Fitting a minibinder to a Helicobacter ankyrin repeat protein

A protein surface that mixes oily side chains, charged groups and exposed backbone poses an awkward chemical problem. Covering the oily parts is generally favorable, but any polar group covered along with them gives up its water and needs a new partner. The site considered here, on an ankyrin repeat domain-containing protein from Helicobacter, spreads such a mixture over helices, loops and strands. The binder is a 94-residue helical minibinder, varied by one substitution at a time, with each design compared against the running best. All structures and binding outcomes here come from computer predictions of the complex and its interface, not from measurements.

The target sequence, which may be one domain of the full protein, is: MKHTIFFLVFLLFGYARADSIDTPTQQTHKIQSSLYKKWEKQWGNYQWNNNAIGNKSYAFETAYIIIEMIDKSDIDGLSYLYQALQKDKEHNMAFLNGIIGEPTFEKKAIDKANFEALEFLLKNDVIDINATISDDALQEYSLPTYATQKLQEAKAKGDSKAIQNYEKIIKFLQEYETK

The starting binder is: MDVVELTVIVANKFNKKLGGDDLTEHDIKRVKLIARRALKKVEGKELNDEDYAGIIVKVVVEFMKFVKGHRANDEDVQKIENMAKEEVDKYNKQ

Structure prediction before any mutation:
Amino acid sequence: MKHTIFFLVFLLFGYARADSIDTPTQQTHKIQSSLYKKWEKQWGNYQWNNNAIGNKSYAFETAYIIIEMIDKSDIDGLSYLYQALQKDKEHNMAFLNGIIGEPTFEKKAIDKANFEALEFLLKNDVIDINATISDDALQEYSLPTYATQKLQEAKAKGDSKAIQNYEKIIKFLQEYETK
Amino acid sequence: MDVVELTVIVANKFNKKLGGDDLTEHDIKRVKLIARRALKKVEGKELNDEDYAGIIVKVVVEFMKFVKGHRANDEDVQKIENMAKEEVDKYNKQ
């Protein structure tokens, strides 16, 4: 009840002050991601409880929307969702770090040559630098080794944009491991 | 405890309960991969039988969703949990 009242009051007063000066941007920026809005409508007020089935549905649906955000490079959506998940960091982050699905967050990001998504996931501890990725033959690789294989595939195809993205990813992963 | 093998057993039992065939060799390898990943996330922690059963349920639910296209409802999750607890009990009595 306290959170609902506070959230509603914040929205109302935020817009009123913006009308007087010119800063409605905070409210607009927060709402721009359609994927985040979709998740927020169903799960934004969900709290872990004794209903193990409801908790699992929340966790699975949250993981599914993150995969979609990575696939579509919705980094703003990832940021909004990450902040929302901090309200129950213990349960939310533990489950996300334990995501089992196929593809994993890191596999989706590297498969899409999405440096910005990968950087976000690592810097915010959503994924572990020591995670592994399985290929279609179910062989497992470290993140840098997998990215290197994807780079070689991009070189073989002459895909210069993918080559640039994978080189950036590999450099980032190597620097991240040493620091 | 061989949670990976127990997970394969439960995944196969539940898939057959839905009218499916025995898991293929490729499906079994995928279940094992998912189970090993789950165990790596809890590496070094002391786990009881309920924790092991919970891991089995999580892996089977995700396998059924992503590989078999079957989203488990509440009744399915309960059935999978009962199967997982039974297999853990059997293992402990060997």

The first design makes the substitution I34N in the binder's second helix, exchanging a branched hydrocarbon for a small polar amide. The starting binder cannot be placed reliably on the target, so I34 has no contacts to describe. The variant is a better predicted binder and becomes the running best. N34 only grazes the target's I100 and E102, which does little to explain the gain. One possibility is that a polar side chain sits more comfortably than isoleucine near that glutamate.

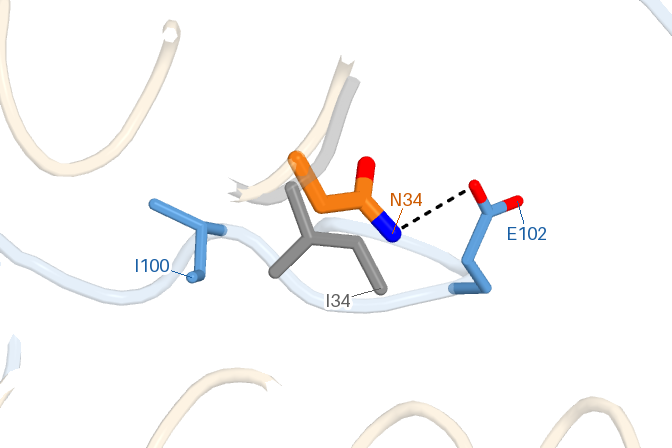
The I34N substitution beside target residues I100 and E102, with the old side chain in gray, the new one in orange and the target's residues in blue. Each close-up shows one of several predicted models, with close polar atoms joined by dashes; a bond that most other predictions lack is treated as absent in the text.

About a turn along the same helix, R37A cuts a long, positively charged side chain down to a methyl group. The arginine donates a hydrogen bond to the backbone of T132, in a target loop. This design is a poorer predicted binder, so R37 stays. The alanine rests against the target's I100, but the bond to T132 is gone, and the binder's K58 loses its own contact with I100. A small nonpolar contact is probably inadequate payment for the reach and hydrogen bonding of arginine.

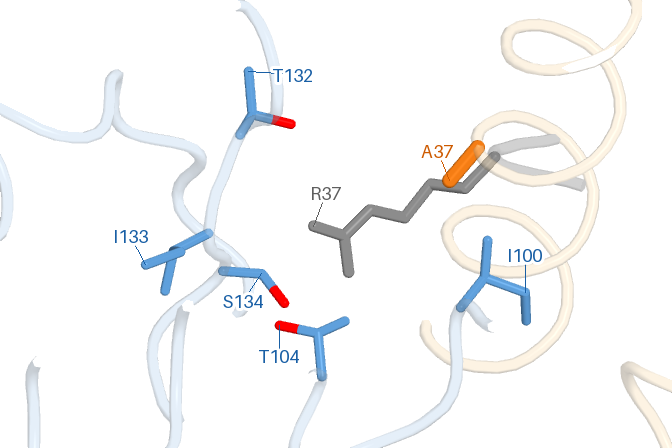
The R37A substitution, with target residues I100, T104, T132, I133 and S134.

In the third helix, F66L replaces an aromatic ring with a smaller, branched side chain that is still hydrophobic. F66 lies against Y64 on a target helix and against E102 and P103 in a target loop. The result is a far poorer predicted binder, and it is set aside. With leucine there is no dependable model of the complex. This suggests that hydrophobicity alone is insufficient here, and that the size or flat face of the ring matters.

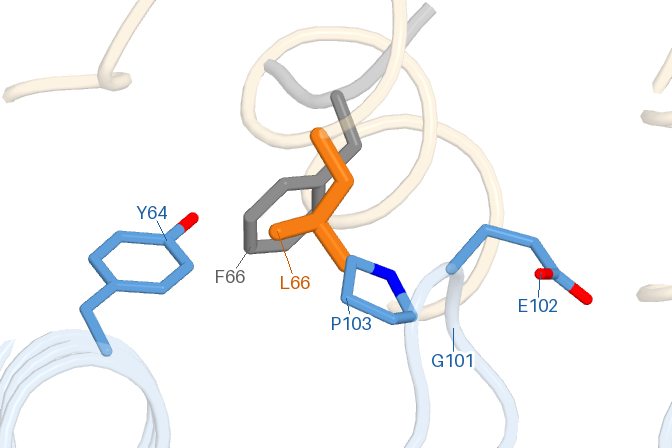
The F66L substitution, with target residues Y64, G101, E102 and P103.

The substitution E62S, also in the third helix, removes a negative charge and shortens the side chain. The glutamate touches the target's I100 and forms a hydrogen bond with the backbone of G101. Predicted binding is about the same, and the running best keeps E62. Serine bonds to the backbone of I100 instead, while the binder's V77 picks up a contact with the target's F60. One polar attachment to this loop seems to be worth about as much as another.

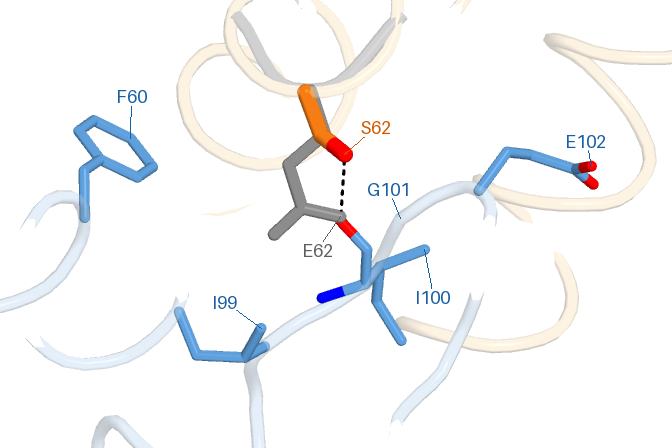
The E62S substitution, with the target's F60 and loop residues I99 to E102.

With F66D, a short, negatively charged side chain takes the place of the ring that meets the target's Y64, E102 and P103. The design comes out a poorer predicted binder, and phenylalanine is retained. Its position on the target is too uncertain for contacts to be assigned. Aspartate offers little surface to tyrosine or proline and may be repelled by E102, although the loss of the ring is the explanation it shares with leucine.

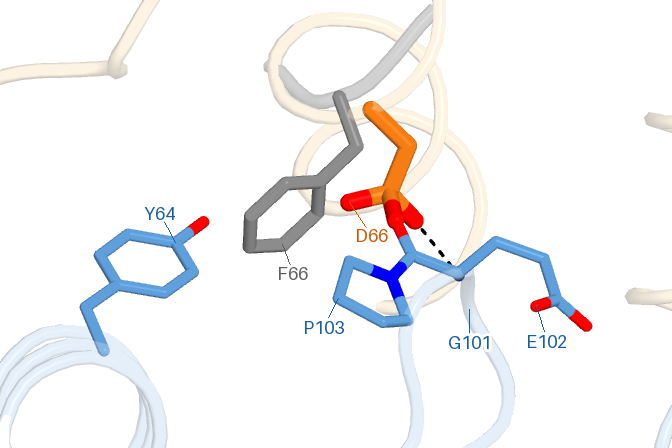
The F66D substitution, with target residues Y64, G101, E102 and P103.

In the binder's fourth helix, E81L swaps a charged residue for a hydrophobic one. E81 forms a salt bridge with K56 on a target helix. Leucine makes for a poorer predicted binder and is not carried forward. It settles against the target's I53, while elsewhere the binder's R37 gains a hydrogen bond to the target's S134 and the binder's K58 loses touch with the target's I100. The new contacts apparently fail to make up for the lost charge pair and the looser fit at the loop.

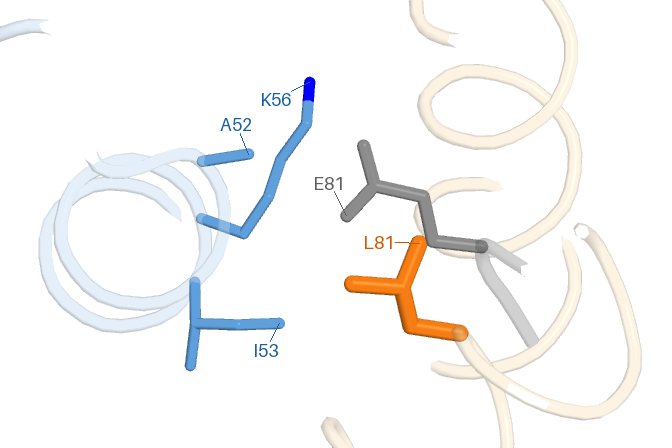
The E81L substitution, with target residues A52, I53 and K56.

Back in the second helix, L33V shortens a hydrophobic side chain by one carbon. The leucine sits against L138 and E140, both strand residues of the target. This variant is a poorer predicted binder, leaving L33 in place. Valine only brushes S134, L138 and E140, and the binder's R37 trades its hydrogen bond to the target's T132 backbone for one to S134. Valine is probably too short to span the gap, and its branching close to the backbone also tends to suit helices less well.

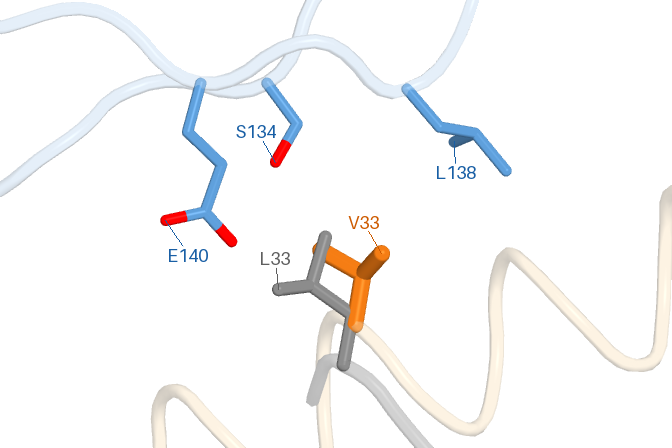
The L33V substitution, with target residues S134, L138 and E140.

The next design, K41Y, puts an aromatic ring farther along the second helix. The lysine donates a hydrogen bond to the backbone of the target's N97 and also leans on I100. The change gives a poorer predicted binder, so the running best is unaltered. Tyrosine presses against N97 without keeping the hydrogen bond or the I100 contact, and the binder's F66 comes away from the target's P103. Lysine may fit because it combines a flexible hydrocarbon stem with a polar tip, an arrangement that a rigid ring cannot easily copy.

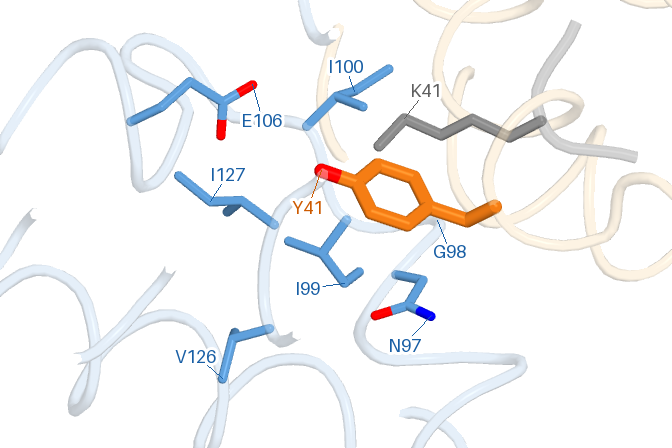
The K41Y substitution, with target residues N97 to I100, E106, V126 and I127.

E81P introduces proline into the fourth helix, in place of the glutamate that pairs with the target's K56. It yields a poorer predicted binder and is dropped. No trustworthy arrangement of the two proteins emerges. Like leucine, proline cannot form the salt bridge, and because it lacks the backbone amide hydrogen that a helix relies on, it may also distort this part of the binder.

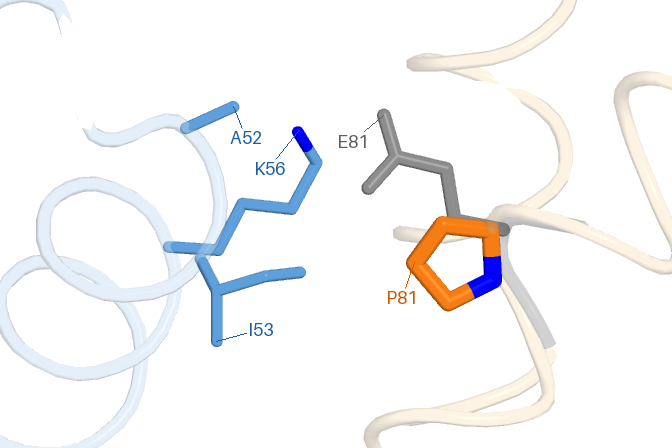
The E81P variant laid onto the earlier design's pose, with target residues A52, I53 and K56.

The substitution E62F places a large nonpolar ring in the third helix, where glutamate contacts the target's I100 and bonds to the G101 backbone. This design is a better predicted binder, and F62 joins N34 in the running best. The ring nestles among F60, A63 and Y64 on the target helix and I99 and G101 in the loop. The binder's F66 now also reaches the target's I67, though the binder's K58 gives up a hydrogen bond to the target's G98 backbone. The likely advantage is that phenylalanine fills a hydrophobic space between helix and loop, whereas glutamate and serine engage only the loop.

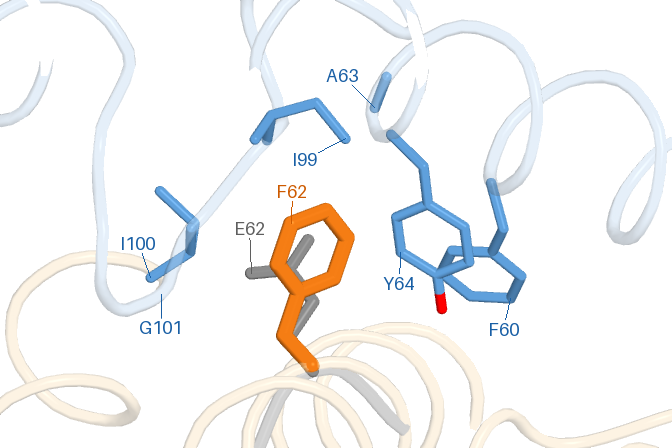
The E62F substitution, with target residues F60, A63, Y64, I99, I100 and G101.

F66L is now made with F62 present one helical turn away. In this setting F66 touches the target's Y64, I67, E102 and P103. The leucine variant is again a far poorer predicted binder, and F66 remains. This time the contacts can be read: leucine holds on to E102 and P103 in the loop but misses Y64 and I67 on the helix. Position 66 appears to need a side chain broad enough to join those surfaces, even with another aromatic ring nearby.

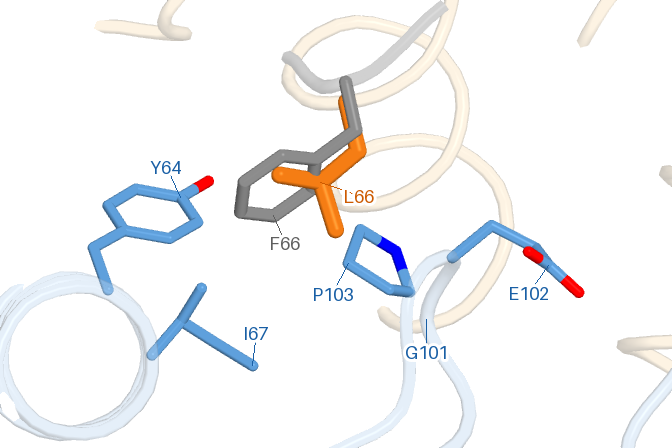
The F66L substitution, with target residues Y64, I67, G101, E102 and P103.

Next, F62N puts a small amide where the binder's ring meets the target's F60, A63, Y64, I99 and G101. A poorer predicted binder results, and the substitution is not kept. Asparagine bonds to the I100 backbone and lies against I100 and G101, with no hold on the target helix. The binder also loses contacts from N34 to the target's G101 and from F66 to the target's I67. A hydrogen bond to the loop seems to be worth less here than buried nonpolar surface.

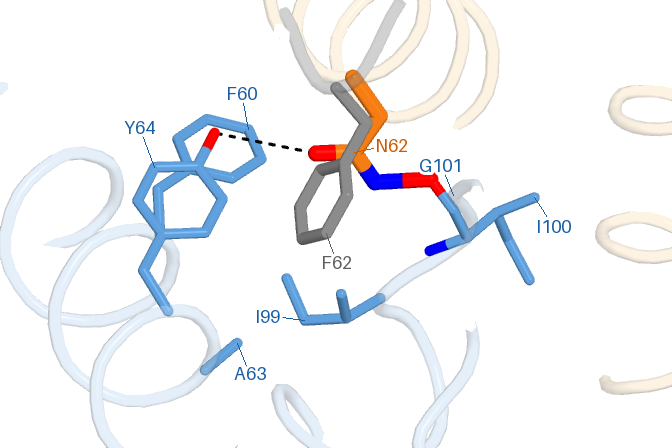
The F62N substitution, with target residues F60, A63, Y64, I99, I100 and G101.

F62H keeps a flat ring at the same position but makes it smaller and more polar than the phenylalanine lodged between the target's helix and loop. Histidine, too, gives a poorer predicted binder, so F62 stays. It touches the target's I100 and G101 and forms hydrogen bonds with the backbone of G101 and E102, leaving F60 and Y64 behind. Ring shape alone does not appear sufficient, perhaps because the nitrogens of histidine favor the loop backbone over the hydrophobic space.

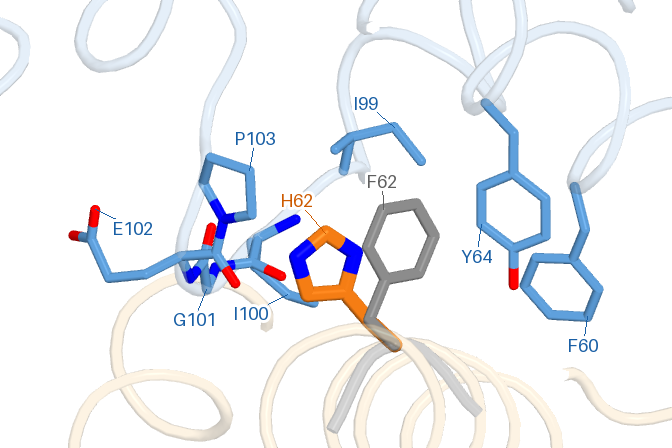
The F62H substitution, with the target's F60, Y64 and loop residues I99 to P103.

A turn earlier in the third helix, K58Q exchanges a positive charge for a neutral amide. In the running best, the lysine rests against the target's F60 and F95. The design is a better predicted binder, and Q58 is carried forward. Glutamine keeps the F60 contact, lets go of F95 and makes a hydrogen bond to the backbone of the target's I100. It plausibly helps by giving the loop a polar partner without holding a charge beside hydrophobic rings. The binder's V77 also gains a contact with the target's I53, which may contribute.

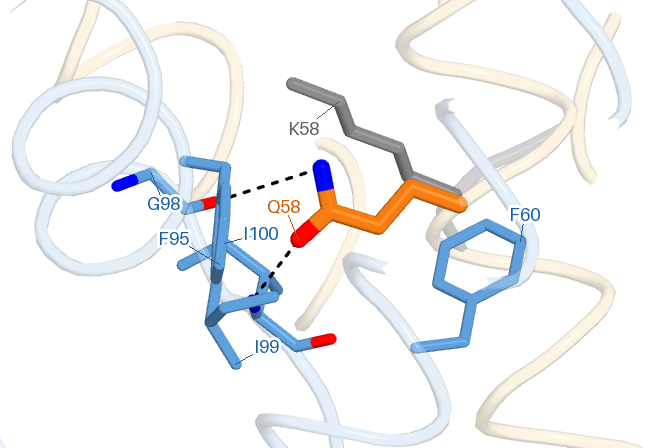
The K58Q substitution, with target residues F60, F95, G98, I99 and I100.

With Q58 in place, F62S reduces the ring at position 62 to a small side chain bearing a hydroxyl. Here the phenylalanine contacts the target's F60, Y64, I99 and G101. Serine makes this a far poorer predicted binder and is discarded. It forms a hydrogen bond to the backbone of the target's E102 but replaces none of the packing, and the binder's K41 loses a bond to the target's I99 backbone. Serine makes little difference when it replaces glutamate, so the large cost here most likely reflects the removal of phenylalanine.

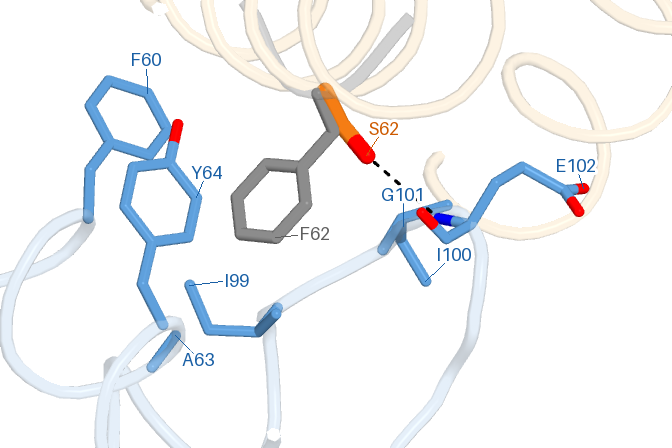
The F62S substitution, with target residues F60, A63, Y64 and I99 to E102.

In the fourth helix, V77I adds one carbon to a branched hydrophobic side chain. The valine sits against I53 and K56 on the target's helical surface. This variant is a better predicted binder and becomes the running best. Isoleucine preserves those contacts and extends to the target's S57 and F60. The extra carbon probably fills space that valine leaves open, with no change in chemical character.

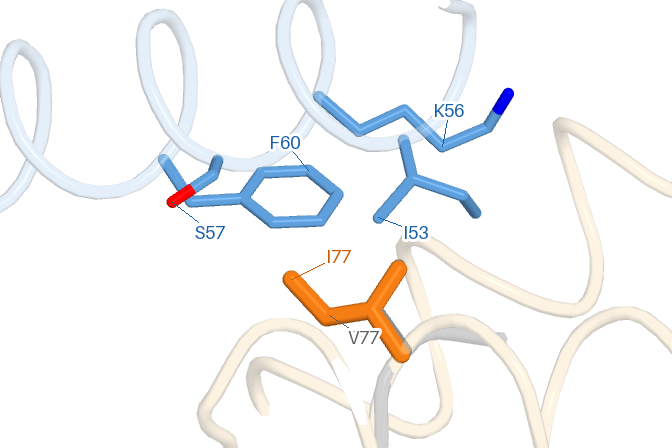
The V77I substitution, with target residues I53, K56, S57 and F60.

The best design overall combines I34N, K58Q, E62F and V77I. It is a far better predicted binder than the starting sequence, and its interface is modelled with confidence.

Its sequence is: MDVVELTVIVANKFNKKLGGDDLTEHDIKRVKLNARRALKKVEGKELNDEDYAGIIVQVVVFFMKFVKGHRANDEDIQKIENMAKEEVDKYNKQ

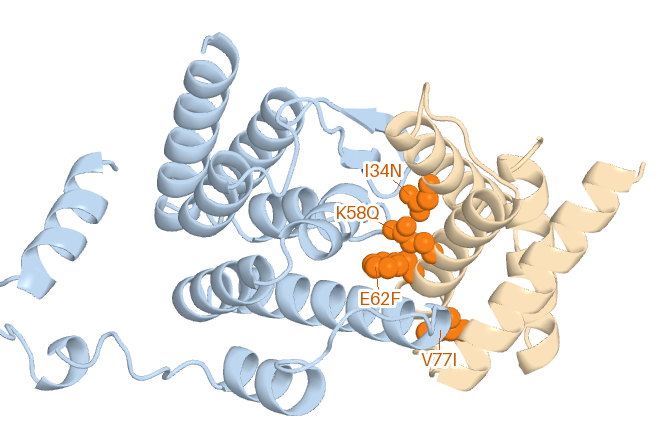
The whole final complex, with the target in pale blue, the binder in pale orange and the side chains that differ from the start as orange spheres.

The predictions favor a binder whose third helix joins the target's helical patch around F60 and Y64 to the loop from I99 to P103. Phenylalanine is the preferred residue among those tried at binder positions 62 and 66, where each ring touches both surfaces. Beside them, a neutral glutamine at 58 suits the boundary between the target's F60 and the loop backbone, and isoleucine at 77 extends the hydrophobic contact along the target helix.

Around that center, the models favor side chains with reach and suitable partners: leucine at binder position 33 against the target's L138 and E140, arginine at 37 for the T132 backbone and a salt bridge with E102, lysine at 41 for the N97 backbone, and glutamate at 81 opposite K56. Asparagine is preferred to isoleucine at 34, for reasons the contacts leave unclear. The final model also has the binder's H26 bonding to the target's D136 backbone, R71 to E61 and D74 to S57, though no substitution tests their importance. The changes to avoid, on these predictions, are polar residues at 62, leucine or aspartate at 66, shorter side chains at 33 and 37, tyrosine at 41, and giving up the salt bridge at 81 for leucine or proline.